# Editing a minibinder against a DUF2203 domain-containing protein

The target is a DUF2203 domain-containing protein from unclassified Bdellovibrionales.

Target sequence: MSDVIDFVRSAPASFDEANQLVGLLNRVTQKHSKTVNELIARLEALDISAREKTSAIEREVNREIEEWNTKIRKLGAIPKGLWLVDIDAGDGYYCWKYPESEIAFWHEYKGGFATRTPLVERSNAYSSSPNRLSPGSL

Starting minibinder: DKEEAEEILKVLERLREVIRELMFAYLDHRMAKLNKEERGDDDDDDDEDSSASVIARVFSMSSLVKLMQKVNAMAREVRRQ

Predicted starting complex, target first:
């Protein structure tokens, strides 16, 4: 007997859990973004009379984006745009955009990329710089 | 004139960059709407990110691709001179 409903609803990720996904988010997104860029370069290079080839490559672009979308969802994240991923944090979304090397932003559930704020500033909103083990010295 | 041709090619390159940005904005908007529908979240106020939404309503991907192909053809013609 499986508790599939719990997985579909899936618990929000902690910051550490979300940050552990970043390497995989980057690798998957790098592959798909590179392919899309190559396909668009091919579209740009075609003569305007090459209508069937142009249409075929446009379809390949769409399929590539859908495959990326599917892979991001399998990782438990939410694809929100090219190449933008949200991860449910319980009080909003951690917001990652390729090729960011870490989870560094957050926005409210009703917000989006345009309203995201740096997590560093949210930690500093507790007004406690000394609690971070900042290497501001050495 | 070689100097004029170089300036024209610079303008055409800037235009290609803009068109490419528009293509990605179109793809971005289309995917964001698709993902909203898959979640069952019918919050349509996300249409307030107006520039990407306007681009998606005004341009098709095919029209942007054709425009890019025309720009590249113009660049080839300038280089022949």
């Amino acid at each position: 007997m499986s508790d599939v409903i719990d997985f579909v609803r899936s618990a929000p990720a902690s910051f550490d859990e979300a940050n552990q996904l970043v390497g995989l988010l980057n690798r998957v997104t790098q592959k798909h973004s590179k392919t899309v860029n190559e396909l668009i370069a091919r579209l740009e290079a075609l003569d305007i009379s090459a209508r069937e080839k142009t249409s075929a490559i446009e379809r390949e672009v769409n399929r590539e984006i859908e495959e990326w979308n599917t892979k991001i969802r399998k990782l438990g994240a939410i694809p929100k745009g090219l190449w933008l991923v949200d991860i449910d944090a319980g009080d909003g979304y951690y917001c990652w955009k390729y090729p960011e090397s870490e989870i560094a932003f957050w926005h409210e559930y009703k917000g989006g990329f345009a309203t995201r704020t740096p997590l560093v500033e949210r930690s500093n909103a507790y007004s406690s710089s000394p609690n971070r083990l900042s290497p501001g010295s050495l | 004139d070689k100097e004029e041709a170089e300036e024209i090619l610079k303008v055409l390159e800037r235009l290609r960059e803009v068109i490419r940005e528009l293509m990605f904005a179109y793809l971005d908007h289309r995917m964001a709407k698709l993902n909203k529908e898959e979640r069952g979240d019918d919050d349509d106020d996300d249409d307030e990110d107006s520039s990407a939404s306007v681009i998606a309503r005004v341009f098709s991907m095919s029209s942007l691709v054709k425009l890019m192909q025309k720009v590249n053809a113009m660049a080839r013609e300038v280089r022949r001179q």

All structures and binding outcomes here are computed predictions, not measurements.

## E38D and K66V

Binder E38 only grazes target R73, and binder K66 rests against target I48. Shortening the first and making the second valine leaves predicted binding about the same. D38 has no steady partner, while V66 still meets I48, which suggests that this contact needs nonpolar carbon more than a charge.

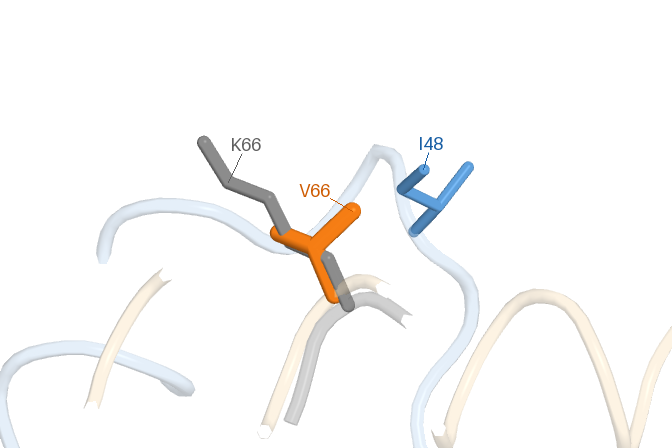
K66V beside target I48, with the old side chain gray, the new one orange and target residues blue. Dashes in these pictures mark polar contacts in a single prediction; some don't hold up in repeat predictions, and the text doesn't count them.

## A32M and Q69R

Binder A32 has no steady contact. Q69, on the binder's third helix, packs against target L46 and I48 and hydrogen-bonds to T54 and the L43 backbone. The variant is a much poorer predicted binder. M32 reaches target K80, and R69 bonds to the backbone of L43, E44 and L46, but gives up T54 and I48. Arginine may be too long for this niche, though A32M could share the blame.

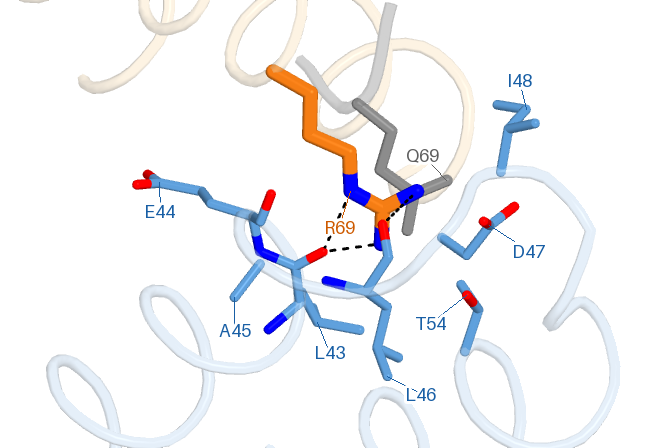
Q69R with target residues L43 to I48 and T54.

## D28R and M68H

Binder D28 lies against target G81 and L82, hydrogen-bonding to the L82 backbone, while M68 leans on target E44. Together the edits are predicted to weaken binding sharply. No reliable bound structure emerges. A long arginine could crowd the target backbone at G81, but the histidine may matter too.

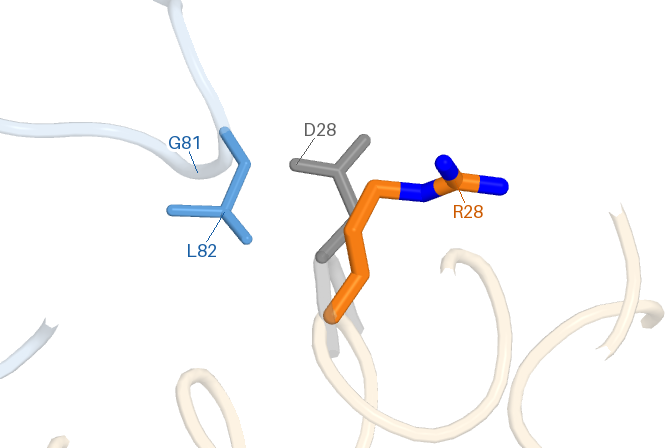
D28R with target G81 and L82.

## M23D, R30H and A32L

These first-helix binder residues do little at the interface: M23 brushes target I40, R30 brushes N62, and A32 has no regular partner. Changing all three is expected to reduce affinity greatly, and the binder cannot be placed with confidence. The old contacts do not explain this, although a carboxylate near hydrophobic I40 is one plausible cost.

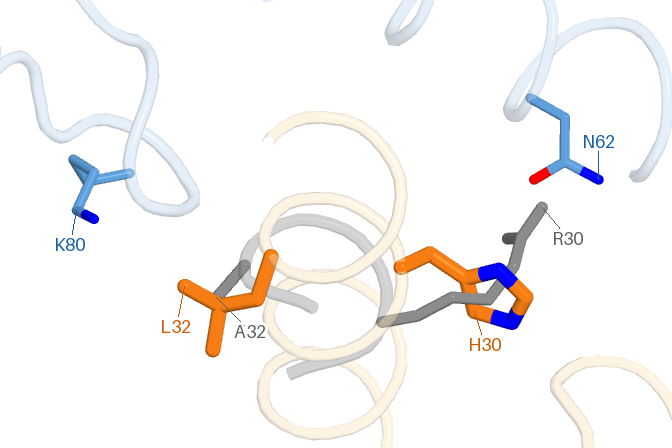
R30H and A32L with target N62 and K80.

## I8V and D28A

Binder I8 has no steady contact with the target, whereas D28 touches target G81 and L82. This variant is a better predicted binder and becomes the baseline, carrying both edits forward. A28 gives up the backbone hydrogen bond but still packs against L82, and binder M31 gains target N69. A small, uncharged residue probably sits more easily here, since an acid is costly to strip of water. An indirect effect of V8 remains possible.

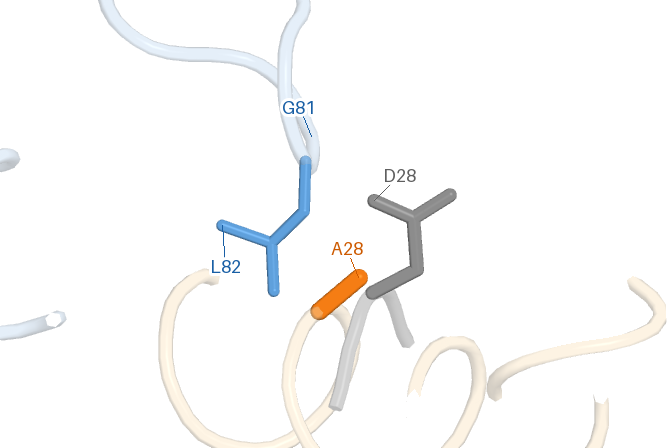
D28A with target G81 and L82.

## F24V and V65G

Binder F24 covers target V36, I40 and L82, and V65 sits against target L43 and E58. Trimming both makes a far poorer predicted binder, with no trustworthy model of the complex. The likely cost is lost hydrophobic surface on both binding helices, and glycine may also loosen the third helix.

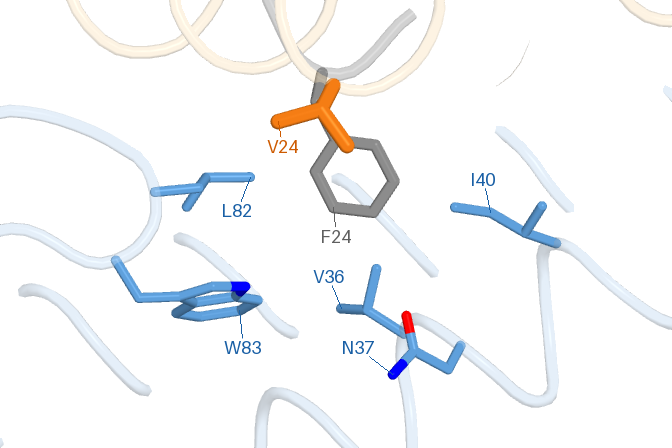
F24V with target V36, N37, I40, L82 and W83.

## N35D and M68L

In the baseline, binder N35 hydrogen-bonds to target N69, and M68 packs against target E44. The pair of edits is expected to hurt binding. D35 exchanges the N69 bond for a salt bridge to target R73, while L68 keeps E44. An exposed ion pair may be worth less than the amide's hydrogen bond, though the leucine's share is unknown.

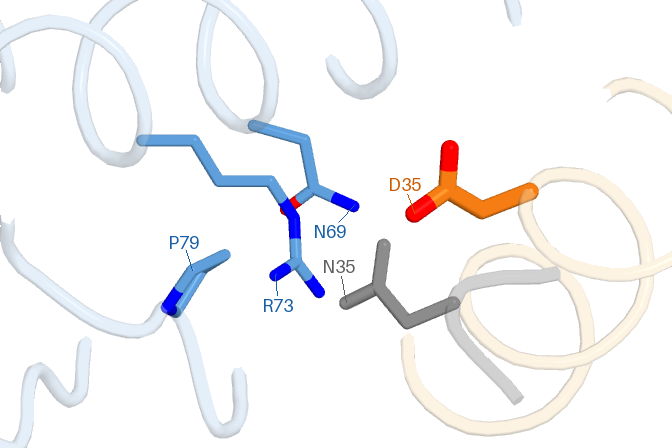
N35D with target N69, R73 and P79.

## K66R and A73R

Binder K66 touches target I48, and binder A73 makes no lasting contact. With arginine at both, the variant is level with the baseline by the score, and neither edit is kept. R66 preserves the I48 contact, and binder R73 pairs with target D47. That salt bridge seems to add little, perhaps because water competes for both charges.

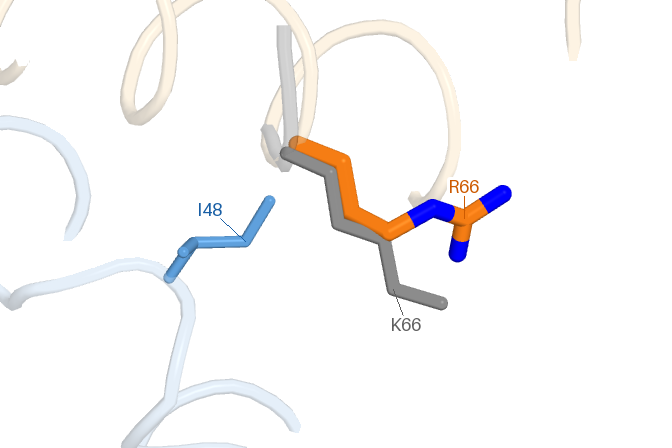
K66R beside target I48.

## M31Q and N72L

Binder M31 nestles among target I65, W68, N69, P79, K80 and G81, and N72 hydrogen-bonds to the backbone of target E44. The edits are predicted to weaken binding substantially. Q31 bonds to N69 but loses W68, P79 and K80, while L72 can only rest against E44. Putting an amide in a largely hydrophobic pocket and removing one from a backbone partner could each be costly.

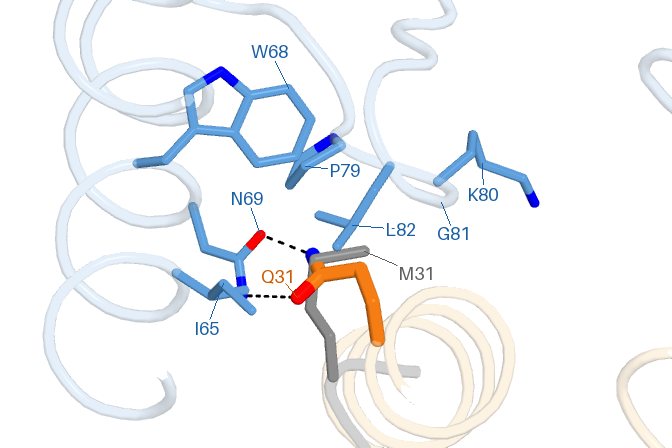
M31Q with target I65, W68, N69 and P79 to L82.

## L27M and M31A

Binder L27 packs against target V61 and I65, one helical turn from M31 in its pocket by target W68. This variant is greatly inferior by the score, and its placement on the target is uncertain. Alanine presumably leaves the pocket empty, but the effect of L27M cannot be separated here.

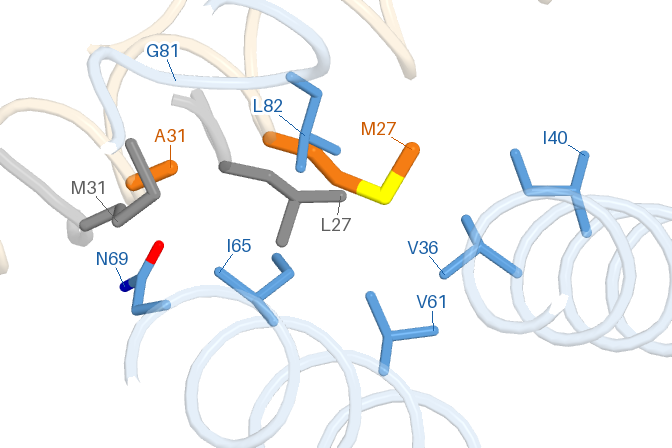
M31A and L27M with target residues including V61, I65, N69 and L82.

## R30H, V65I and Q69L

Binder R30 now touches target N62 and forms a salt bridge with E66. V65 meets target L43 and E58, and Q69 bonds to T54 and the L43 backbone. The three edits are expected to reduce affinity markedly. H30 lets go of the target, binder I65 adds a contact with T54, and L69 retains L46 and I48 but cannot make glutamine's hydrogen bonds. As with Q69R, losing the T54 bond is a plausible cause, though not an isolated one.

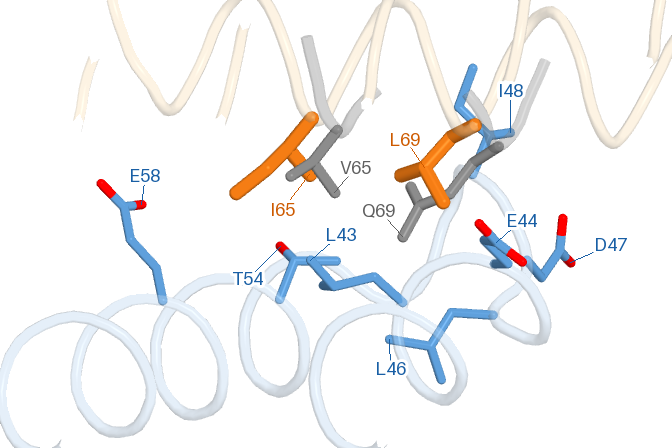
Q69L and V65I with target residues including L43, L46, I48, T54 and E58.

## F24Y and G40E

Binder F24 lies on target V36, I40 and L82, while G40, in a binder loop, has no stable contact. Predicted binding is essentially unchanged, so the baseline stays. Y24 keeps the ring's contacts and adds a hydrogen bond to target N37, and E40 finds no partner. The ring appears to do the work, with little return from the hydroxyl.

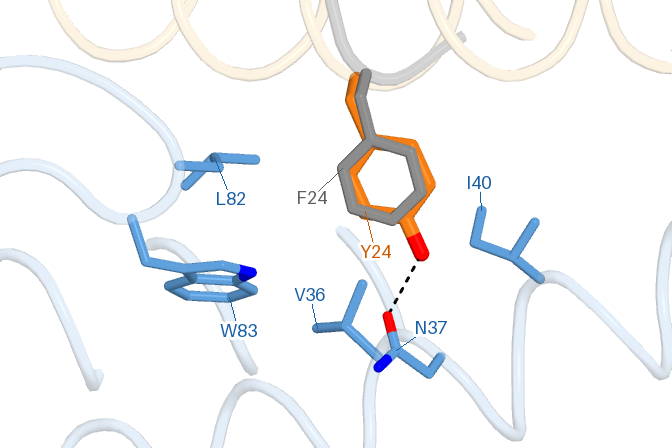
F24Y with target V36, N37, I40, L82 and W83.

## L27M and R76K

Binder L27 sits against target V61 and I65, and R76 has no steady partner. The variant is expected to hurt binding badly. M27 keeps both contacts and reaches target L82, yet binder R30 loses N62 and E66, and Q69 loses L46. With K76 also off the interface, methionine is the likelier cause, perhaps by shifting how the helix sits.

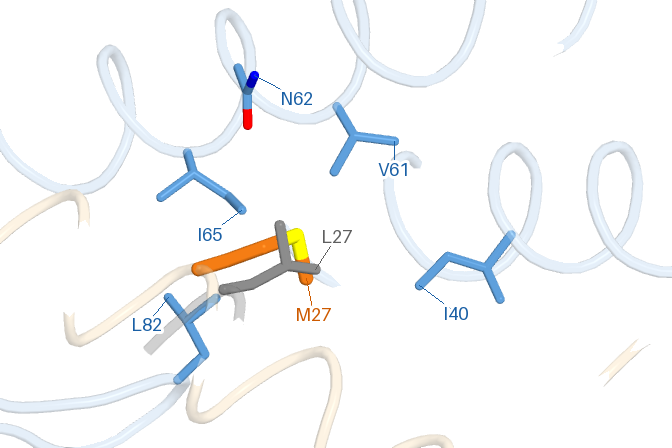
L27M with target I40, V61, N62, I65 and L82.

## R30Q, V65K and M68S

Binder R30 engages target N62 and E66, V65 meets L43 and E58, and M68 rests on E44. Replacing them yields a much poorer predicted binder with no dependable binding mode. Lysine might in principle pair with E58, but it may be too long and too polar beside L43. The other edits plausibly sacrifice a salt bridge and some packing.

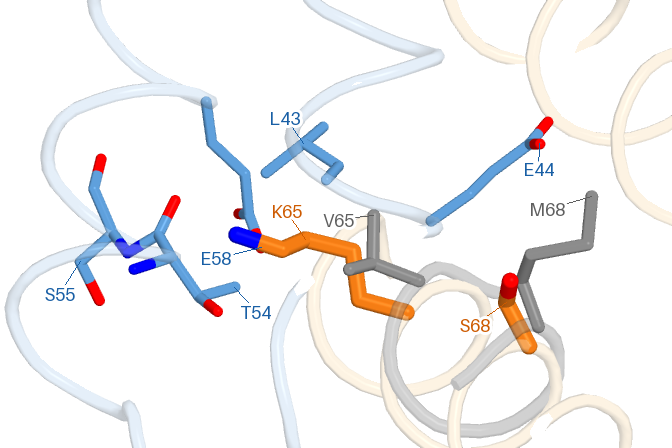
V65K and M68S laid onto the earlier design's pose, with target L43, E44, T54, S55 and E58.

## A32K, V65T and A73R

Binder A32 and A73 lack steady contacts, and V65 lies between hydrophobic L43 and acidic E58 of the target. This combination is expected to enhance affinity, and all three edits enter the baseline. K32 packs against target K80, and binder R73 just grazes I48. T65 keeps L43 and hydrogen-bonds to E58, while binder S62 loses its bond to that glutamate. Threonine seems well matched, offering valine's shape with a methyl for one neighbor and a hydroxyl for the other. Still, no variant tests it alone.

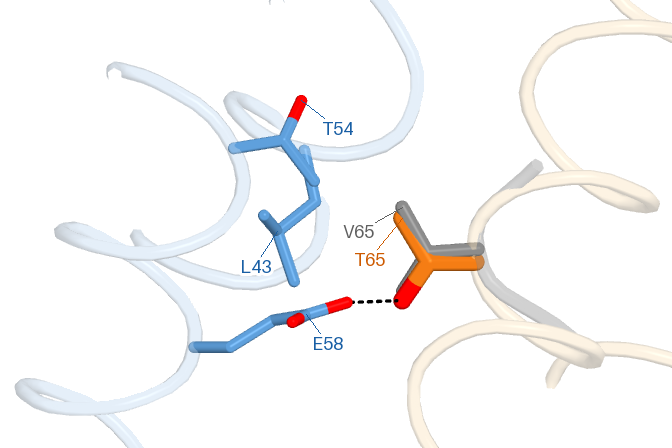
V65T with target L43, T54 and E58.

## A28N and R79E

Binder A28 fits against target G81 and L82, while R79 has no consistent contact. The result is inferior to the baseline by the score. N28 restores the hydrogen bond to the L82 backbone, but binder M31, K32 and N35 lose target P79, K80 and R73 respectively. Extra bulk may nudge the helix away, consistent with the earlier result for alanine. E79 stays unengaged, though its reversed charge could contribute.

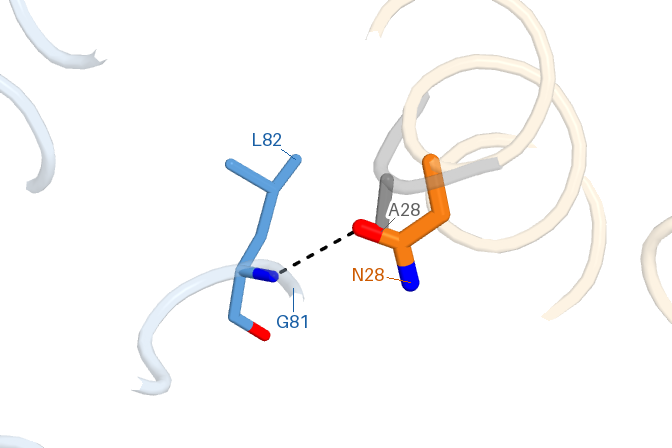
A28N with target G81 and L82.

## L27I and K66R

Binder L27 contacts target V61 and I65, and K66 contacts I48. These conservative swaps are predicted to weaken binding severely. I27 holds both partners and adds target L82, and R66 keeps I48, but binder A28 loses L82 while N35 and R39 slip off target R73. Since K66R was tolerated in an earlier variant, suspicion falls on isoleucine, whose branch near the backbone may fit this helix poorly.

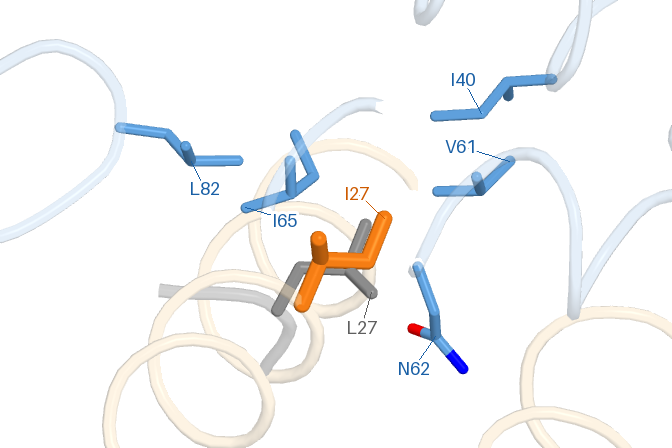
L27I with target I40, V61, N62, I65 and L82.

## L27I and N35V

Here the change at binder L27, over target V61 and I65, is paired with one at N35, which bonds to target N69 and touches R73. The variant is far inferior by the score, with no credible docked arrangement. Valine cannot make the N69 bond, and two β-branched residues may destabilize the helix. L27I could also account for much of the drop.

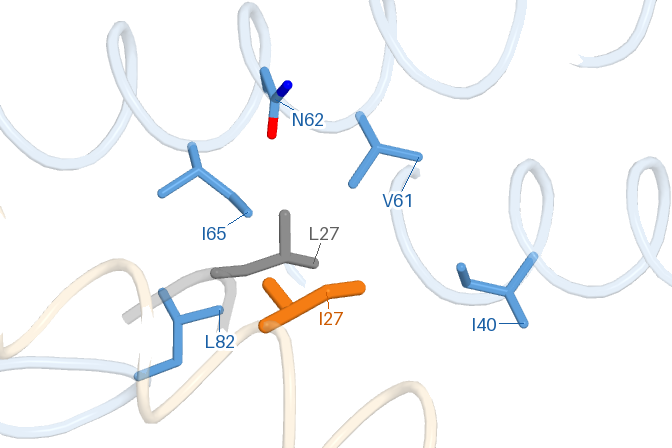
L27I shown against target I40, V61, N62, I65 and L82.

## M23F and M31L

Binder M23 skims target I40, while M31 contacts target I65, W68, N69, P79 and G81. Predicted binding holds roughly steady, and the edits are not adopted. F23 packs against I40, and L31 retains I65, W68 and N69 but not P79 or G81. Leucine apparently preserves the hydrophobic heart of the contact, although gains from phenylalanine could mask a loss.

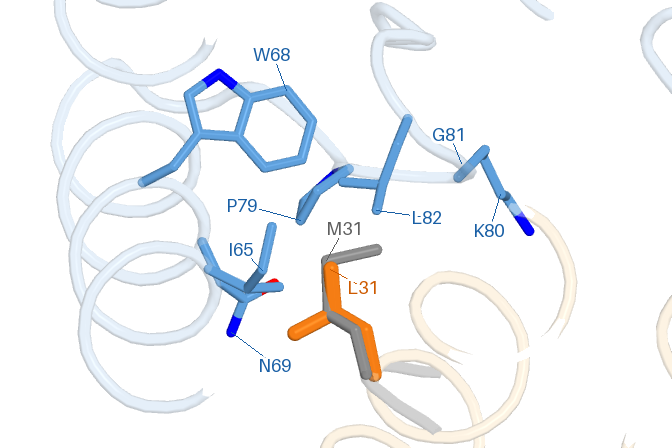
M31L with target I65, W68, N69 and P79 to L82.

## The final design

The best design carries I8V, D28A, A32K, V65T and A73R. It is a better predicted binder than the start, and its interface is modelled with confidence.

Final sequence: DKEEAEEVLKVLERLREVIRELMFAYLAHRMKKLNKEERGDDDDDDDEDSSASVIARVFSMSSLTKLMQKVNRMAREVRRQ

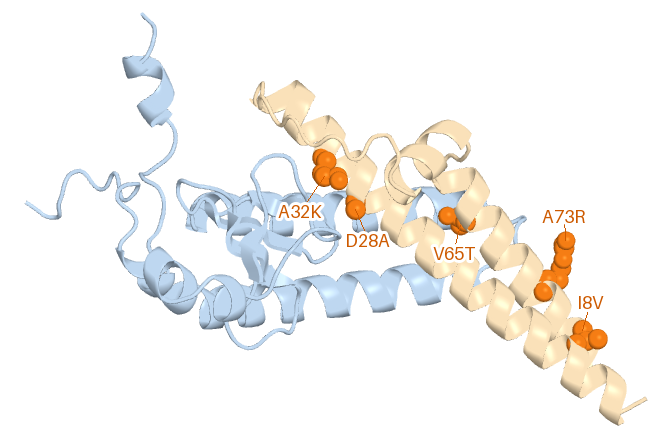
The final complex, with the target pale blue, the binder pale orange and side chains that differ from the start as orange spheres.

## What this target wants from a binder

On the binder's first helix, the predictions favor an aromatic ring at 24 over target V36, I40 and L82, leucine at 27 against V61 and I65, and methionine or perhaps leucine at 31 beside W68. Every variant with methionine or isoleucine at 27 is a far poorer predicted binder. Position 28 appears best small and uncharged next to target G81 and L82, and 35 best as asparagine bonding to N69.

On the third helix, they favor a compact residue at binder position 65, with threonine serving both target L43 and E58. Binder Q69 is worth keeping for its bonds to T54 and the L43 backbone, and probably N72 for its bond to the E44 backbone. Position 66 can present lysine, arginine or valine to target I48.

The predictions argue against shrinking the hydrophobic anchors, making 31 polar, putting bulk at 28 or replacing the amides at 35 and 69. They also advise caution with binder R30 and M68, whose replacements appear only in poorer variants. Because edits always came in groups, these assignments are inferences, but a new salt bridge or hydrogen bond repeatedly fails to improve predicted binding, and preserving the fit seems to matter more.